Lys29 of the target is the residue to notice first. It is a long, positively charged side chain on a helix, and in the starting design two aspartates of the binder, Asp50 and Asp58, both pair with it. The target is adenylate kinase from the Parcubacteria group, an enzyme that passes phosphate between adenine nucleotides. Around Lys29, the site offers a greasy patch (Leu24, Leu25, Met205), the acidic Glu206, the ring of Tyr210 and, further off, a second lysine, Lys141.

The binder is a nanobody, a single antibody domain that grips with three loops, CDR1 to CDR3. Residues are numbered straight along each chain as shown. All structures here are modelled, and every verdict on binding comes from a computed prediction about the interface, not from a measurement.

Target sequence: MKQSKILNIFLLGLSGAGKGSQALLLKSKFSLELINTGDLLRAIAENKTVFGQKLSAALKKGHLAPNWLTNYLWLNKLLYIPLNKGVILEGSPRSLEQATLLTEVFNWLGRTNYRAIYLKVSEKEVTKRLLARRICTNCGKIVSLELNPTLKKCPYCGGKLKCRADDTPDAIKNRIAFFHKEVKPVISYFQKQKRLIEINGEGTMEEVHYRILASLKSIK

Starting design, the first running best: QVQLVESGGGLVQSGDSLRLSCTASGRLSRFIAVGWYRQAPGKRRELVADILNERYEDYADSVKGRFTISRDNTKDTVYLQMNSLKPEDTAVYYCNALSRQNLRSYWGKGTQVTVSS

Co-folded model of the target and the binder:
């Protein structure tokens, strides 16, 4: 198979950096297939099995799932995606082990046009965003209390708002510490390969999206 | 709930112009991005042009300088003015809109543009 020009993206950054919104915007813009390993892990954690309960407890504390499980989940999804459709990953890679396996698999499949996009947001700003984050129990939409701290109901459907279980101060600290220990080496890994795009992730969703698009055009 | 209706496609000769229209069933301001994609037989759907946040226009390299995207909020309509058409512009053209509220993508049914040499 000829070397592919089909775009593949790996989103990196702290929890709360806006990766989810950018993944959806990029998916729409470039007609990519989204693999969200966080969503896959949370679906498993909802099972009433001993395995699901063990995973749920770890995720609530801000701990990561084992590399072997995370790798299995994105691999399993990747196997069903046609080679003529680009892929965007969110939630992986989150360790050097995951990054090396991911690049090995993508290279073997001929998916050689891949970039890691690192959304840079300060720890202070991420902590602020996560402490203000709420999720609607009815429609699942994420709502920020930064601009409306007294908001008690979902402005979109009227449902109840709750904190995500892993948005406690202790869980946030654990995720930030993990990022420095395990994810920073991933950033260096892609930087050494000249495959890293660093993006200022502060500002509006539209401004951040525009910066990503401008950076992708300059690489052609 | 959201409907996008394309019109203005057809058969034309190389060098001709066409104008595509896409009318939304609601206000265009509800969308963070609106635009046009196309798909030729045997090829992937590709971006032609879009408008991000009512401000930032973007064009595929293959159409830059020949195509112009615009919007009319009073008619809730997005336009694609296609000048200097080439046979390689032959495709089904789809209107696309991305909701501000949930980032969900909505598609029209498409309109055929065929450019003969």
């Amino acid at each position: 198979m000829k070397q592919s020009k089909i775009l593949n993206i790996f989103l990196l950054g702290l929890s709360g950096a806006g990766k989810g919104s950018q993944a959806l915007l990029l998916k729409s813009k470039f007609s990519l297939e989204l693999i969200n390993t966080g969503d896959l892990l949370r679906a498993i954690a909802e099972n009433k099995t001993v395995f699901g309960q063990k995973l749920s407890a770890a995720l609530k504390k801000g701990h990561l799932a084992p590399n072997w499980l995370t790798n299995y989940l994105w691999l399993n999804k990747l196997l069903y995606i046609p080679l003529n459709k680009g892929v965007i990953l969110e939630g992986s890679p989150r360790s050097l082990e995951q990054a090396t396996l991911l690049t090995e698999v993508f290279n073997w499949l001929g998916r050689t046009n891949y970039r890691a996009i690192y959304l840079k947001v300060s720890e202070k700003e991420v902590t602020k965003r996560l402490l203000a984050r709420r999720i609607c129990t009815n429609c699942g939409k994420i709502v920020s209390l930064e601009l409306n701290p007294t908001l008690k109901k979902c402005p979109y459907c009227g449902g109840k708002l709750k904190c995500r279980a892993d948005d406690t101060p202790d869980a946030i600290k654990n995720r930030i510490a993990f990022f420095h220990k395990e994810v920073k080496p991933v950033i260096s890994y892609f930087q050494k390969q000249k495959r890293l795009i660093e993006i200022n992730g502060e500002g509006t969703m539209e401004e951040v999206h525009y910066r990503i698009l401008a950076s992708l055009k300059s690489i052609k | 709930q959201v409907q996008l209706v394309e019109s203005g496609g057809g058969l034309v000769q190389s060098g001709d112009s066409l104008r595509l229209s896409c009318t939304a069933s609601g206000r265009l301001s509800r969308f963070i991005a609106v635009g046009w994609y196309r798909q030729a037989p045997g090829k992937r759907r590709e971006l032609v042009a879009d408008i991000l946040n009512e401000r930032y226009e973007d064009y595929a390299d293959s159409v830059k300088g020949r195509f112009t995207i615009s919007r009319d909020n009073t008619k809730d309509t997005v336009y694609l003015q296609m000048n200097s058409l080439k046979p390689e512009d032959t495709a089904v053209y789809y209107c696309n809109a991305l909701s501000r509220q949930n980032l969900r993508s909505y598609w029209g049914k498409g309109t055929q543009v065929t450019v003969s040499s």

### Asp50 and Leu98

Q: Asp50, in CDR2, forms a salt bridge with target Lys29. Leu98, in CDR3, packs against target Leu25 and Ser28. Is histidine in place of Asp50, together with proline in place of Leu98, an upgrade over the running best for binding?

A: No, it's a predicted downgrade, and a large one, so the running best stays. The model finds no dependable placement for this mutant, which leaves no new contacts to read. A likely factor is that histidine cannot offer Lys29 a negative charge, but the two substitutions arrive together and neither can be blamed alone.

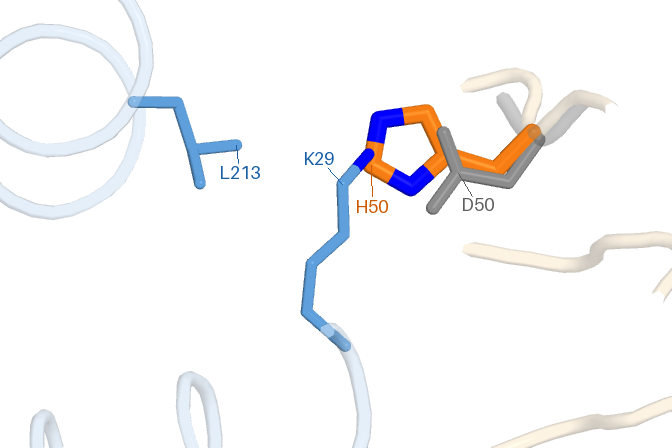
Histidine (orange) in place of the binder's Asp50 (gray), laid onto the earlier design's pose, with target Lys29 and Leu213 in blue. Throughout, dashed lines are the polar contacts of just the one model drawn; the text goes by what most predictions agree on, which may be fewer bonds.

### Ile32

Q: Ile32, in CDR1, rests on target Leu25 and Glu206. Would you kindly tell me whether the mutant with arginine in place of Ile32 is a gain or a loss for binding, in your view?

A: Seemingly a loss, and a large one by prediction; the running best is unchanged. The mutant's pose is too uncertain to show what arginine touches. This substitution stands alone, so the drop belongs to it. Probably a charged side chain is a poor replacement for a greasy one beside Leu25, even with Glu206 nearby.

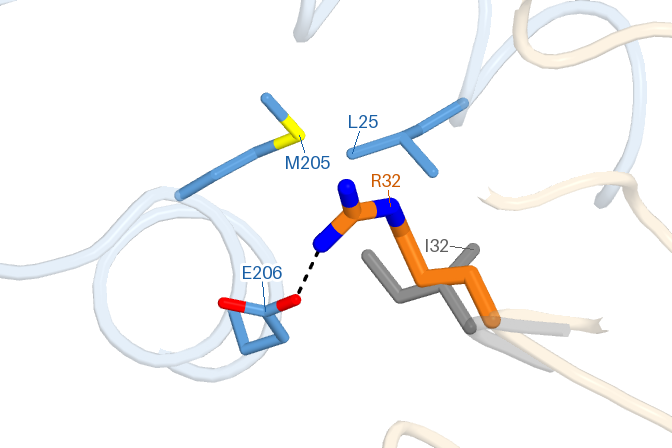
Arginine in place of the binder's Ile32, with target Leu25, Met205 and Glu206.

### Leu52

Q: Leu52, in CDR2, packs on target His209 and Tyr210. Does the binder bind the target better with tyrosine in place of Leu52?

A: No, far worse, according to the prediction, and the mutant is set aside. Tyr52 packs on Glu206 and His209 and its side chain hydrogen-bonds to the backbone of Glu206, but the packing on Tyr210 is gone. Elsewhere Ser105 gains a hydrogen bond to Ser28, while Ile32 loses Leu25. The larger, more polar side chain seems to fit this spot less well than leucine.

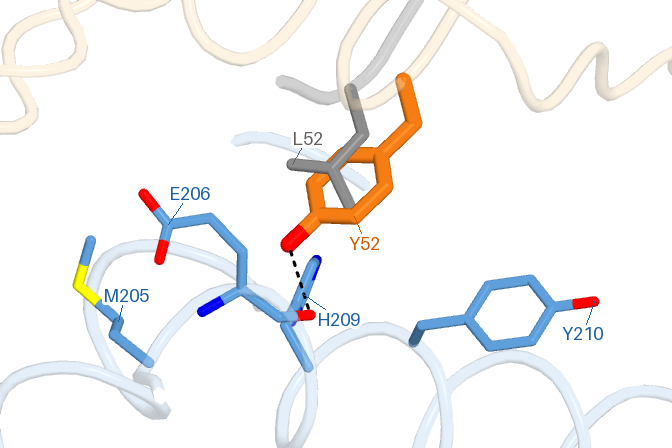
Tyrosine in place of the binder's Leu52, with target Met205, Glu206, His209 and Tyr210.

### Arg100 and Leu103

Q: Both residues sit in CDR3. Arg100 forms a salt bridge with target Glu206, and Leu103 packs among target Ser21, Leu24, Leu25 and Met205. Tell me what asparagine in place of Arg100, with valine in place of Leu103, does to affinity for the target.

A: It is predicted to lower it, by a wide margin, so the running best holds. No trustworthy pose emerges. Asparagine carries no charge to pair with Glu206 and valine is shorter than leucine; either loss could contribute, and this mutant cannot separate them.

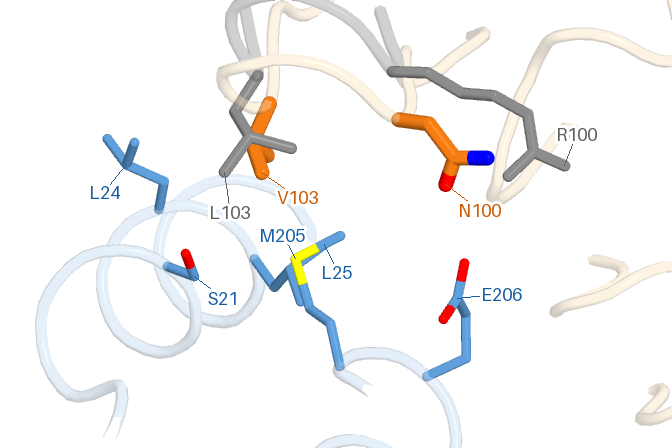
Asparagine in place of the binder's Arg100 and valine in place of Leu103, with target Ser21, Leu24, Leu25, Met205 and Glu206.

### Leu103 again

Q: Leu103 still packs on target Ser21, Leu24, Leu25 and Met205. Would methionine in place of Leu103, on its own, help or hurt the interaction with the target?

A: Hurt, the prediction says, plainly though not drastically. The running best remains. Met103 keeps Leu24, Leu25 and Met205 but loses Ser21, and the binder's Arg44 now lies near target Lys85, where like charges repel. The lost contact with Ser21 may be part of the cost.

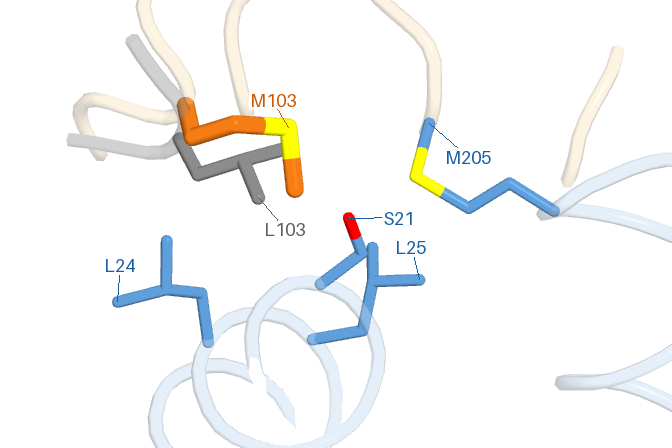
Methionine in place of the binder's Leu103, with target Ser21, Leu24, Leu25 and Met205.

### Leu103 and Ser105

Q: Leu103 has the same four neighbours as before, and Ser105, also in CDR3, only grazes target Ser28. Relative to the running best, would proline in place of both residues be expected to raise or lower binding to the target?

A: Lower it, most likely, and by a lot; the running best is kept. The model gives no reliable position for the mutant. Proline is rigid and small, so it probably cannot fill leucine's place at 103, though the share due to position 105 is unknown.

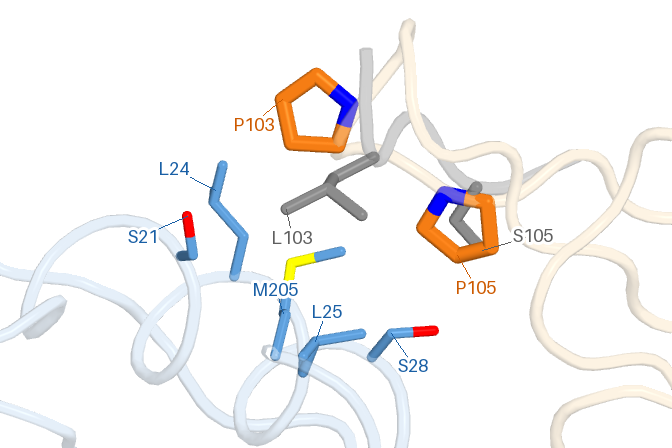
Proline in place of the binder's Leu103 and Ser105, laid onto the earlier design's pose, with target Ser21, Leu24, Leu25, Ser28 and Met205.

### Tyr56, Asp58, Arg100 and Gln101

Q: In CDR2, Tyr56 packs on target Tyr210 and Asp58 bridges to target Lys29 and Lys217. In CDR3, Arg100 pairs with target Glu206 and Gln101 packs on target Tyr156. Is the mutant with leucine in place of Tyr56, asparagine in place of Asp58, lysine in place of Arg100 and leucine in place of Gln101 an upgrade over the running best for binding?

A: No, it's a downgrade, predicted to be large, and nothing carries forward. The pose is not dependable. Asparagine at 58 gives up the charge that faces two lysines, a plausible contributor, but four substitutions at once leave the blame shared.

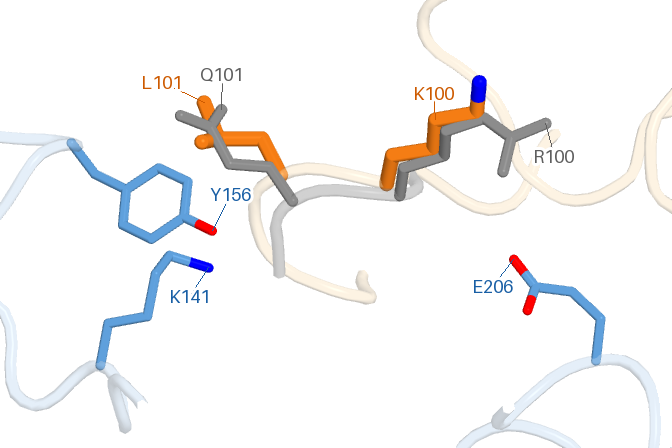
Lysine in place of the binder's Arg100 and leucine in place of Gln101, laid onto the earlier design's pose, with target Lys141, Tyr156 and Glu206.

### Ile32, Asp58, Leu98 and Asn102

Q: Ile32 packs on target Leu25 and Glu206, Asp58 bridges to target Lys29 and Lys217, Leu98 packs on target Leu25 and Ser28, and Asn102 in CDR3 brushes target Lys141. Would you kindly tell me whether phenylalanine in place of Ile32, glycine in place of Asp58, valine in place of Leu98 and alanine in place of Asn102 make a gain or a loss for binding, in your view?

A: Seemingly a loss, again a large predicted one, and the running best stands. With no settled pose there are no contacts to compare. Glycine at 58 has no charge for the lysines, which may matter, but no single substitution is isolated.

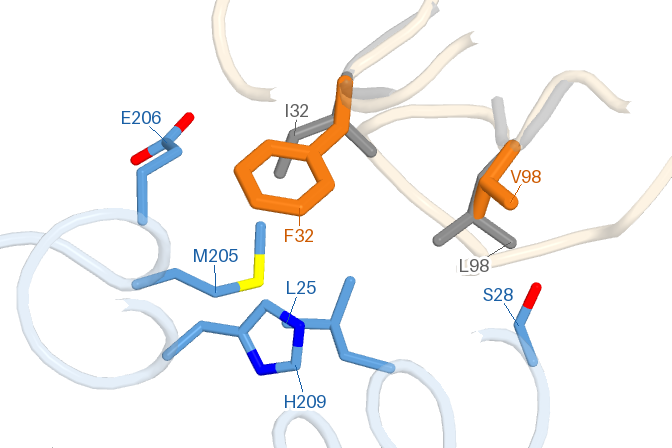
Phenylalanine in place of the binder's Ile32 and valine in place of Leu98, laid onto the earlier design's pose, with target Leu25, Ser28, Met205, Glu206 and His209.

### Ala33 and Glu57

Q: Ala33, in CDR1, and Glu57, in CDR2, have no steady contact with the target. Does the binder bind the target better with valine in place of Ala33 and leucine in place of Glu57?

A: Yes, better, by prediction, and this mutant becomes the running best. The contacts do not explain why. Val33 merely grazes Leu25, Leu57 touches nothing steadily, and the model even loses Ile32's packing on Leu25 and Arg100's salt bridge with Glu206. Nor can the gain be divided between the two substitutions.

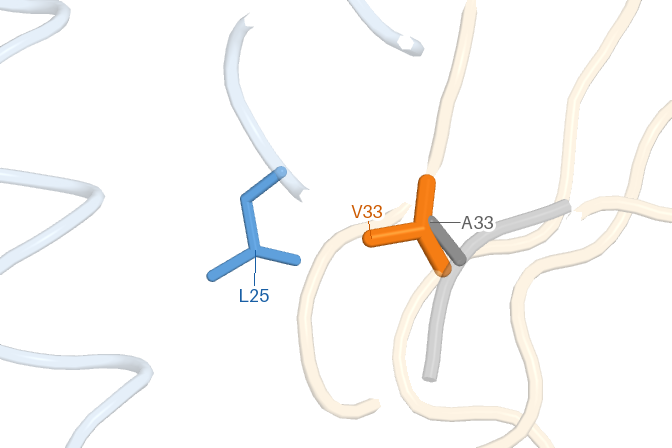
Valine in place of the binder's Ala33, with target Leu25.

### Ile32, Tyr56, Asn96 and Asn102

Q: In the new running best, Ile32 lightly touches target Leu25, Met205 and Glu206, Tyr56 packs on target Tyr210, Asn96 in CDR3 grazes target Ser28, and Asn102 packs on target Lys141. Tell me what leucine in place of Ile32, phenylalanine in place of Tyr56, tyrosine in place of Asn96 and arginine in place of Asn102 do to affinity for the target.

A: They are predicted to lower it sharply, so the running best stays. Leu32 packs on Glu206, Phe56 keeps Tyr210, and Tyr96 packs on and hydrogen-bonds to Ser28. Against that, Leu52 and Asn53 lose contacts with Glu206, and Leu98 loses Ser28. Arg102 also sits near Lys141, where positive charges repel; that may contribute, though the four effects cannot be untangled.

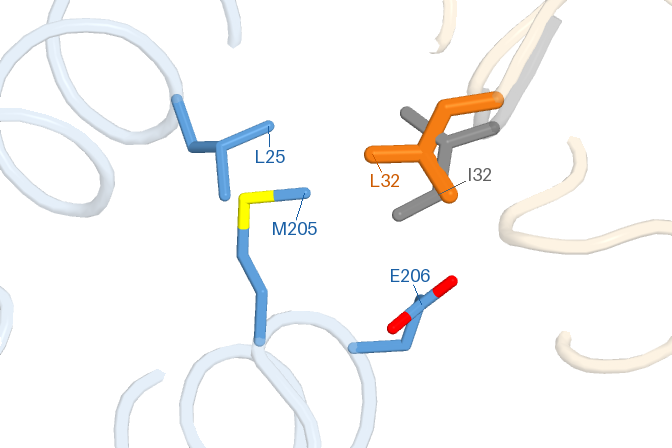
Leucine in place of the binder's Ile32, with target Leu25, Met205 and Glu206.

### Tyr56

Q: Tyr56 packs its ring on target Tyr210. Would isoleucine in place of Tyr56, with nothing else changed, help or hurt the interaction with the target?

A: Hurt, and badly, in the model's estimate; the running best is retained. Ile56 makes no steady contact. Its neighbours suffer too: Leu52 lets go of His209 and Tyr210, and Asn53 no longer packs on Glu206. The likely reason is that isoleucine has no aromatic ring to set against Tyr210.

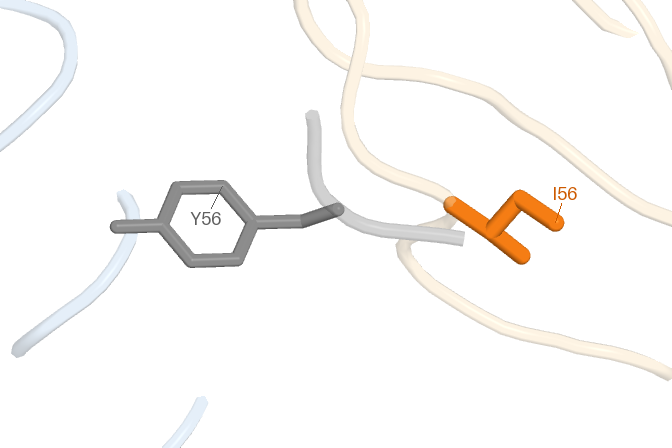
Isoleucine in place of the binder's Tyr56, with the old binder laid onto the new pose and no target residue close enough to be drawn.

### Tyr56 and Asn96

Q: Tyr56 packs on target Tyr210, and Asn96 brushes target Ser28. Relative to the running best, would phenylalanine in place of Tyr56 and proline in place of Asn96 be expected to raise or lower binding to the target?

A: Lower it, most likely, and by a large step, so the running best does not move. Phe56 still packs on Tyr210, while Pro96 has no steady contact. That small loss hardly accounts for so large a drop, and the pair does not show which substitution is responsible.

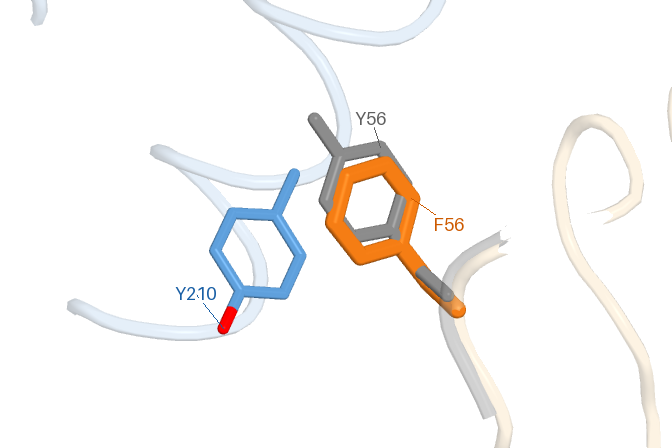
Phenylalanine in place of the binder's Tyr56, with target Tyr210.

### Asn53

Q: Asn53, in CDR2, packs on target Glu206 and hydrogen-bonds to it. Is glycine in place of Asn53 an upgrade over the running best for binding?

A: Yes, it's a predicted upgrade, and the mutant becomes the running best. Gly53 only skims Glu206, and Arg44 loses its hydrogen bond to the backbone of Asn84. In return, Ile32 packs on Leu25 again and Arg100 regains its salt bridge with Glu206. Perhaps a smaller residue at 53 leaves room for these neighbours.

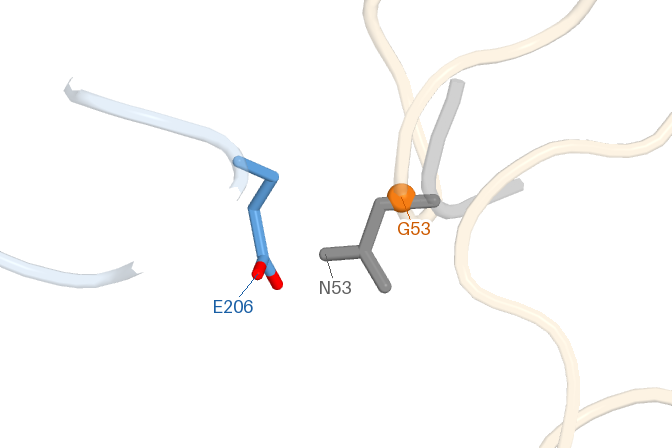
Glycine in place of the binder's Asn53, with target Glu206.

### Asn102

Q: Asn102 lightly touches target Leu24, Lys141 and Tyr156. Would you kindly tell me whether the mutant with threonine in place of Asn102 is a gain or a loss for binding, in your view?

A: Seemingly neither; the prediction calls it a wash, and the running best is not replaced. Thr102 packs on Pro155 and Tyr156, and its backbone hydrogen-bonds to Tyr156. The added contacts bring no predicted benefit, and the model does not show why.

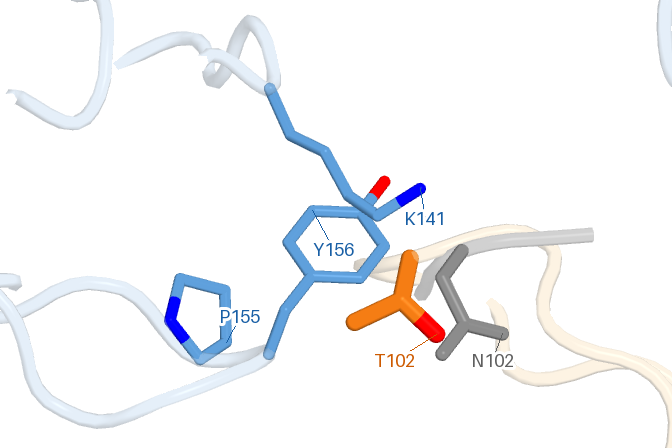
Threonine in place of the binder's Asn102, with target Lys141, Pro155 and Tyr156.

### Leu98, Leu103, Arg104 and Ser105

Q: All four residues lie in CDR3. Leu98 packs on target Ser28, Leu103 packs on target Ser21, Leu24, Leu25 and Met205, and Arg104 and Ser105 have no steady contact. Does the binder bind the target better with isoleucine in place of Leu98, glutamine in place of Leu103, and glutamate in place of both Arg104 and Ser105?

A: Yes, better, as predicted, and this mutant is the new running best. Ile98 packs on Leu25. Gln103 keeps all four of leucine's neighbours and adds a hydrogen bond to Ser21. Glu104 forms a salt bridge with Lys141, and Glu105 hydrogen-bonds to Ser28. The new polar and charged pairings probably help, but the gain belongs to the set.

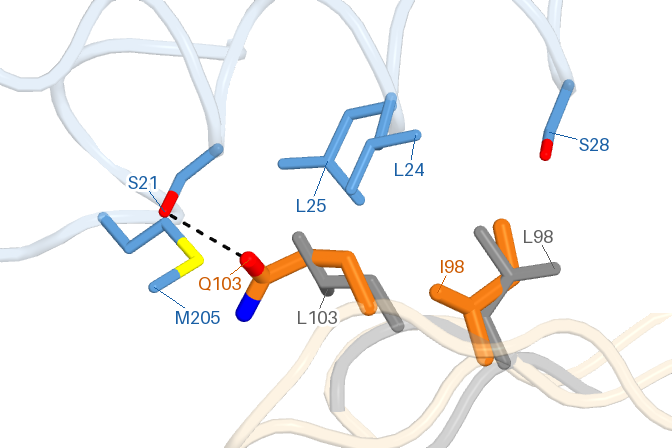
Isoleucine in place of the binder's Leu98 and glutamine in place of Leu103, with target Ser21, Leu24, Leu25, Ser28 and Met205.

### Leu52 again

Q: Leu52 now packs on target Glu206, His209 and Tyr210. Tell me what proline in place of Leu52 does to affinity for the target.

A: It is expected to lower it greatly, and the running best stays in place. Pro52 keeps only His209. New contacts appear elsewhere: Tyr37 and Asn102 hydrogen-bond to the backbones of Ser28 and Ile142, and Leu47 packs on Lys29. They do not rescue the mutant, probably because proline is too small and stiff to cover what leucine covers.

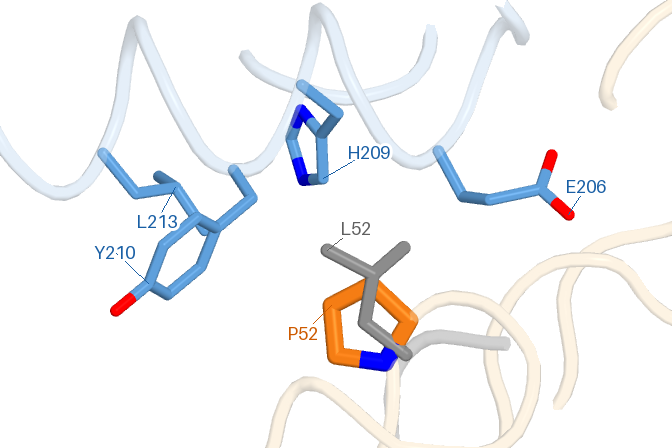
Proline in place of the binder's Leu52, with target Glu206, His209, Tyr210 and Leu213.

### Position 53 again

Q: Gly53, carried forward from an earlier mutant, barely meets target Glu206. Would tyrosine in place of Gly53 help or hurt the interaction with the target?

A: Hurt, by a plain margin in the prediction, so the running best keeps its glycine. Tyr53 does pack on Glu206, and Asn102 packs on Ile142 and hydrogen-bonds to its backbone. More contact does not mean a better forecast here; the bulk of tyrosine may simply suit this position poorly.

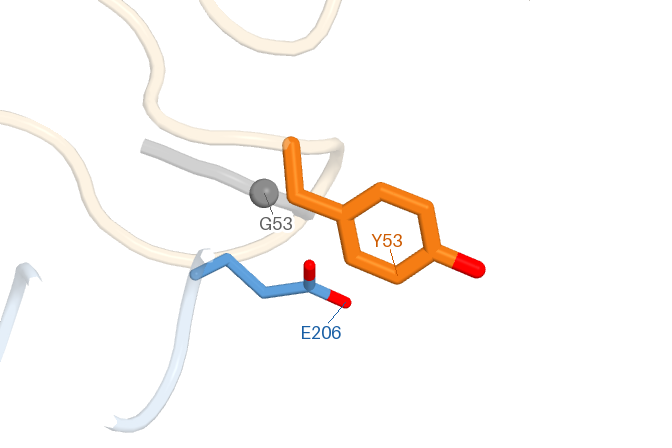
Tyrosine in place of the binder's Gly53, with target Glu206.

### The best design

The overall best is the mutant with the four CDR3 substitutions, which also carries Val33, Gly53 and Leu57. It is predicted to bind far better than the starting design, and its modelled interface is confident.

Final design: QVQLVESGGGLVQSGDSLRLSCTASGRLSRFIVVGWYRQAPGKRRELVADILGERYLDYADSVKGRFTISRDNTKDTVYLQMNSLKPEDTAVYYCNAISRQNQEEYWGKGTQVTVSS

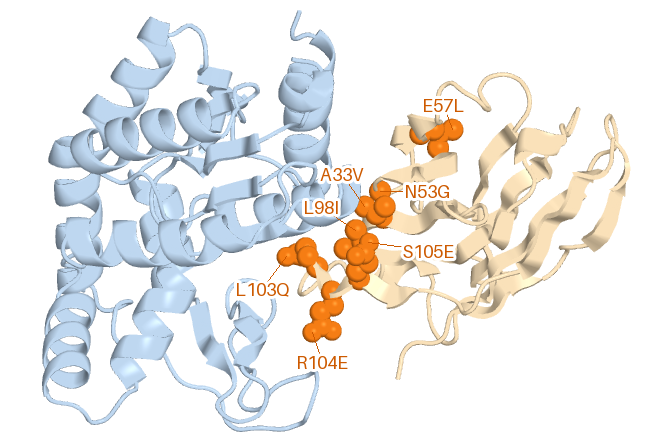
The whole final complex, with the target in pale blue, the binder in pale orange, and the side chains that differ from the start as orange spheres.

### What this target wants from a binder

The predictions favor a greasy, well-fitted centre. Leucine at 52 is the clearest case, since tyrosine and proline each fail badly there alone. Position 32 favors isoleucine: arginine alone is a large loss, while leucine and phenylalanine fail only in company. Position 56 needs an aromatic ring for Tyr210. Phenylalanine keeps that contact yet sits in two failing mutants, both also changed at Asn96, so the value of tyrosine's hydroxyl stays open.

Around that centre, charge should answer charge. Asp50 and Asp58 face Lys29, and Asp58 also reaches Lys217; mutants that remove either acid do badly, though always with other changes. Glu104 suits Lys141, and Arg100 can pair with Glu206, but neither has been tested alone.

Position 103 should reach Ser21 as well as the greasy patch. Glutamine does both within a successful set, while methionine alone misses Ser21 and loses ground. Position 53 favors something small: glycine improves on asparagine, and tyrosine undoes some of the benefit. Valine at 33 and leucine at 57 help as a pair, for reasons the contacts do not show.

What to avoid is proline at 52, and probably elsewhere in these loops, bulk at 53, and perhaps positive charge near Lys141. New contacts alone are no guarantee: several mutants gain them and are still predicted to bind worse.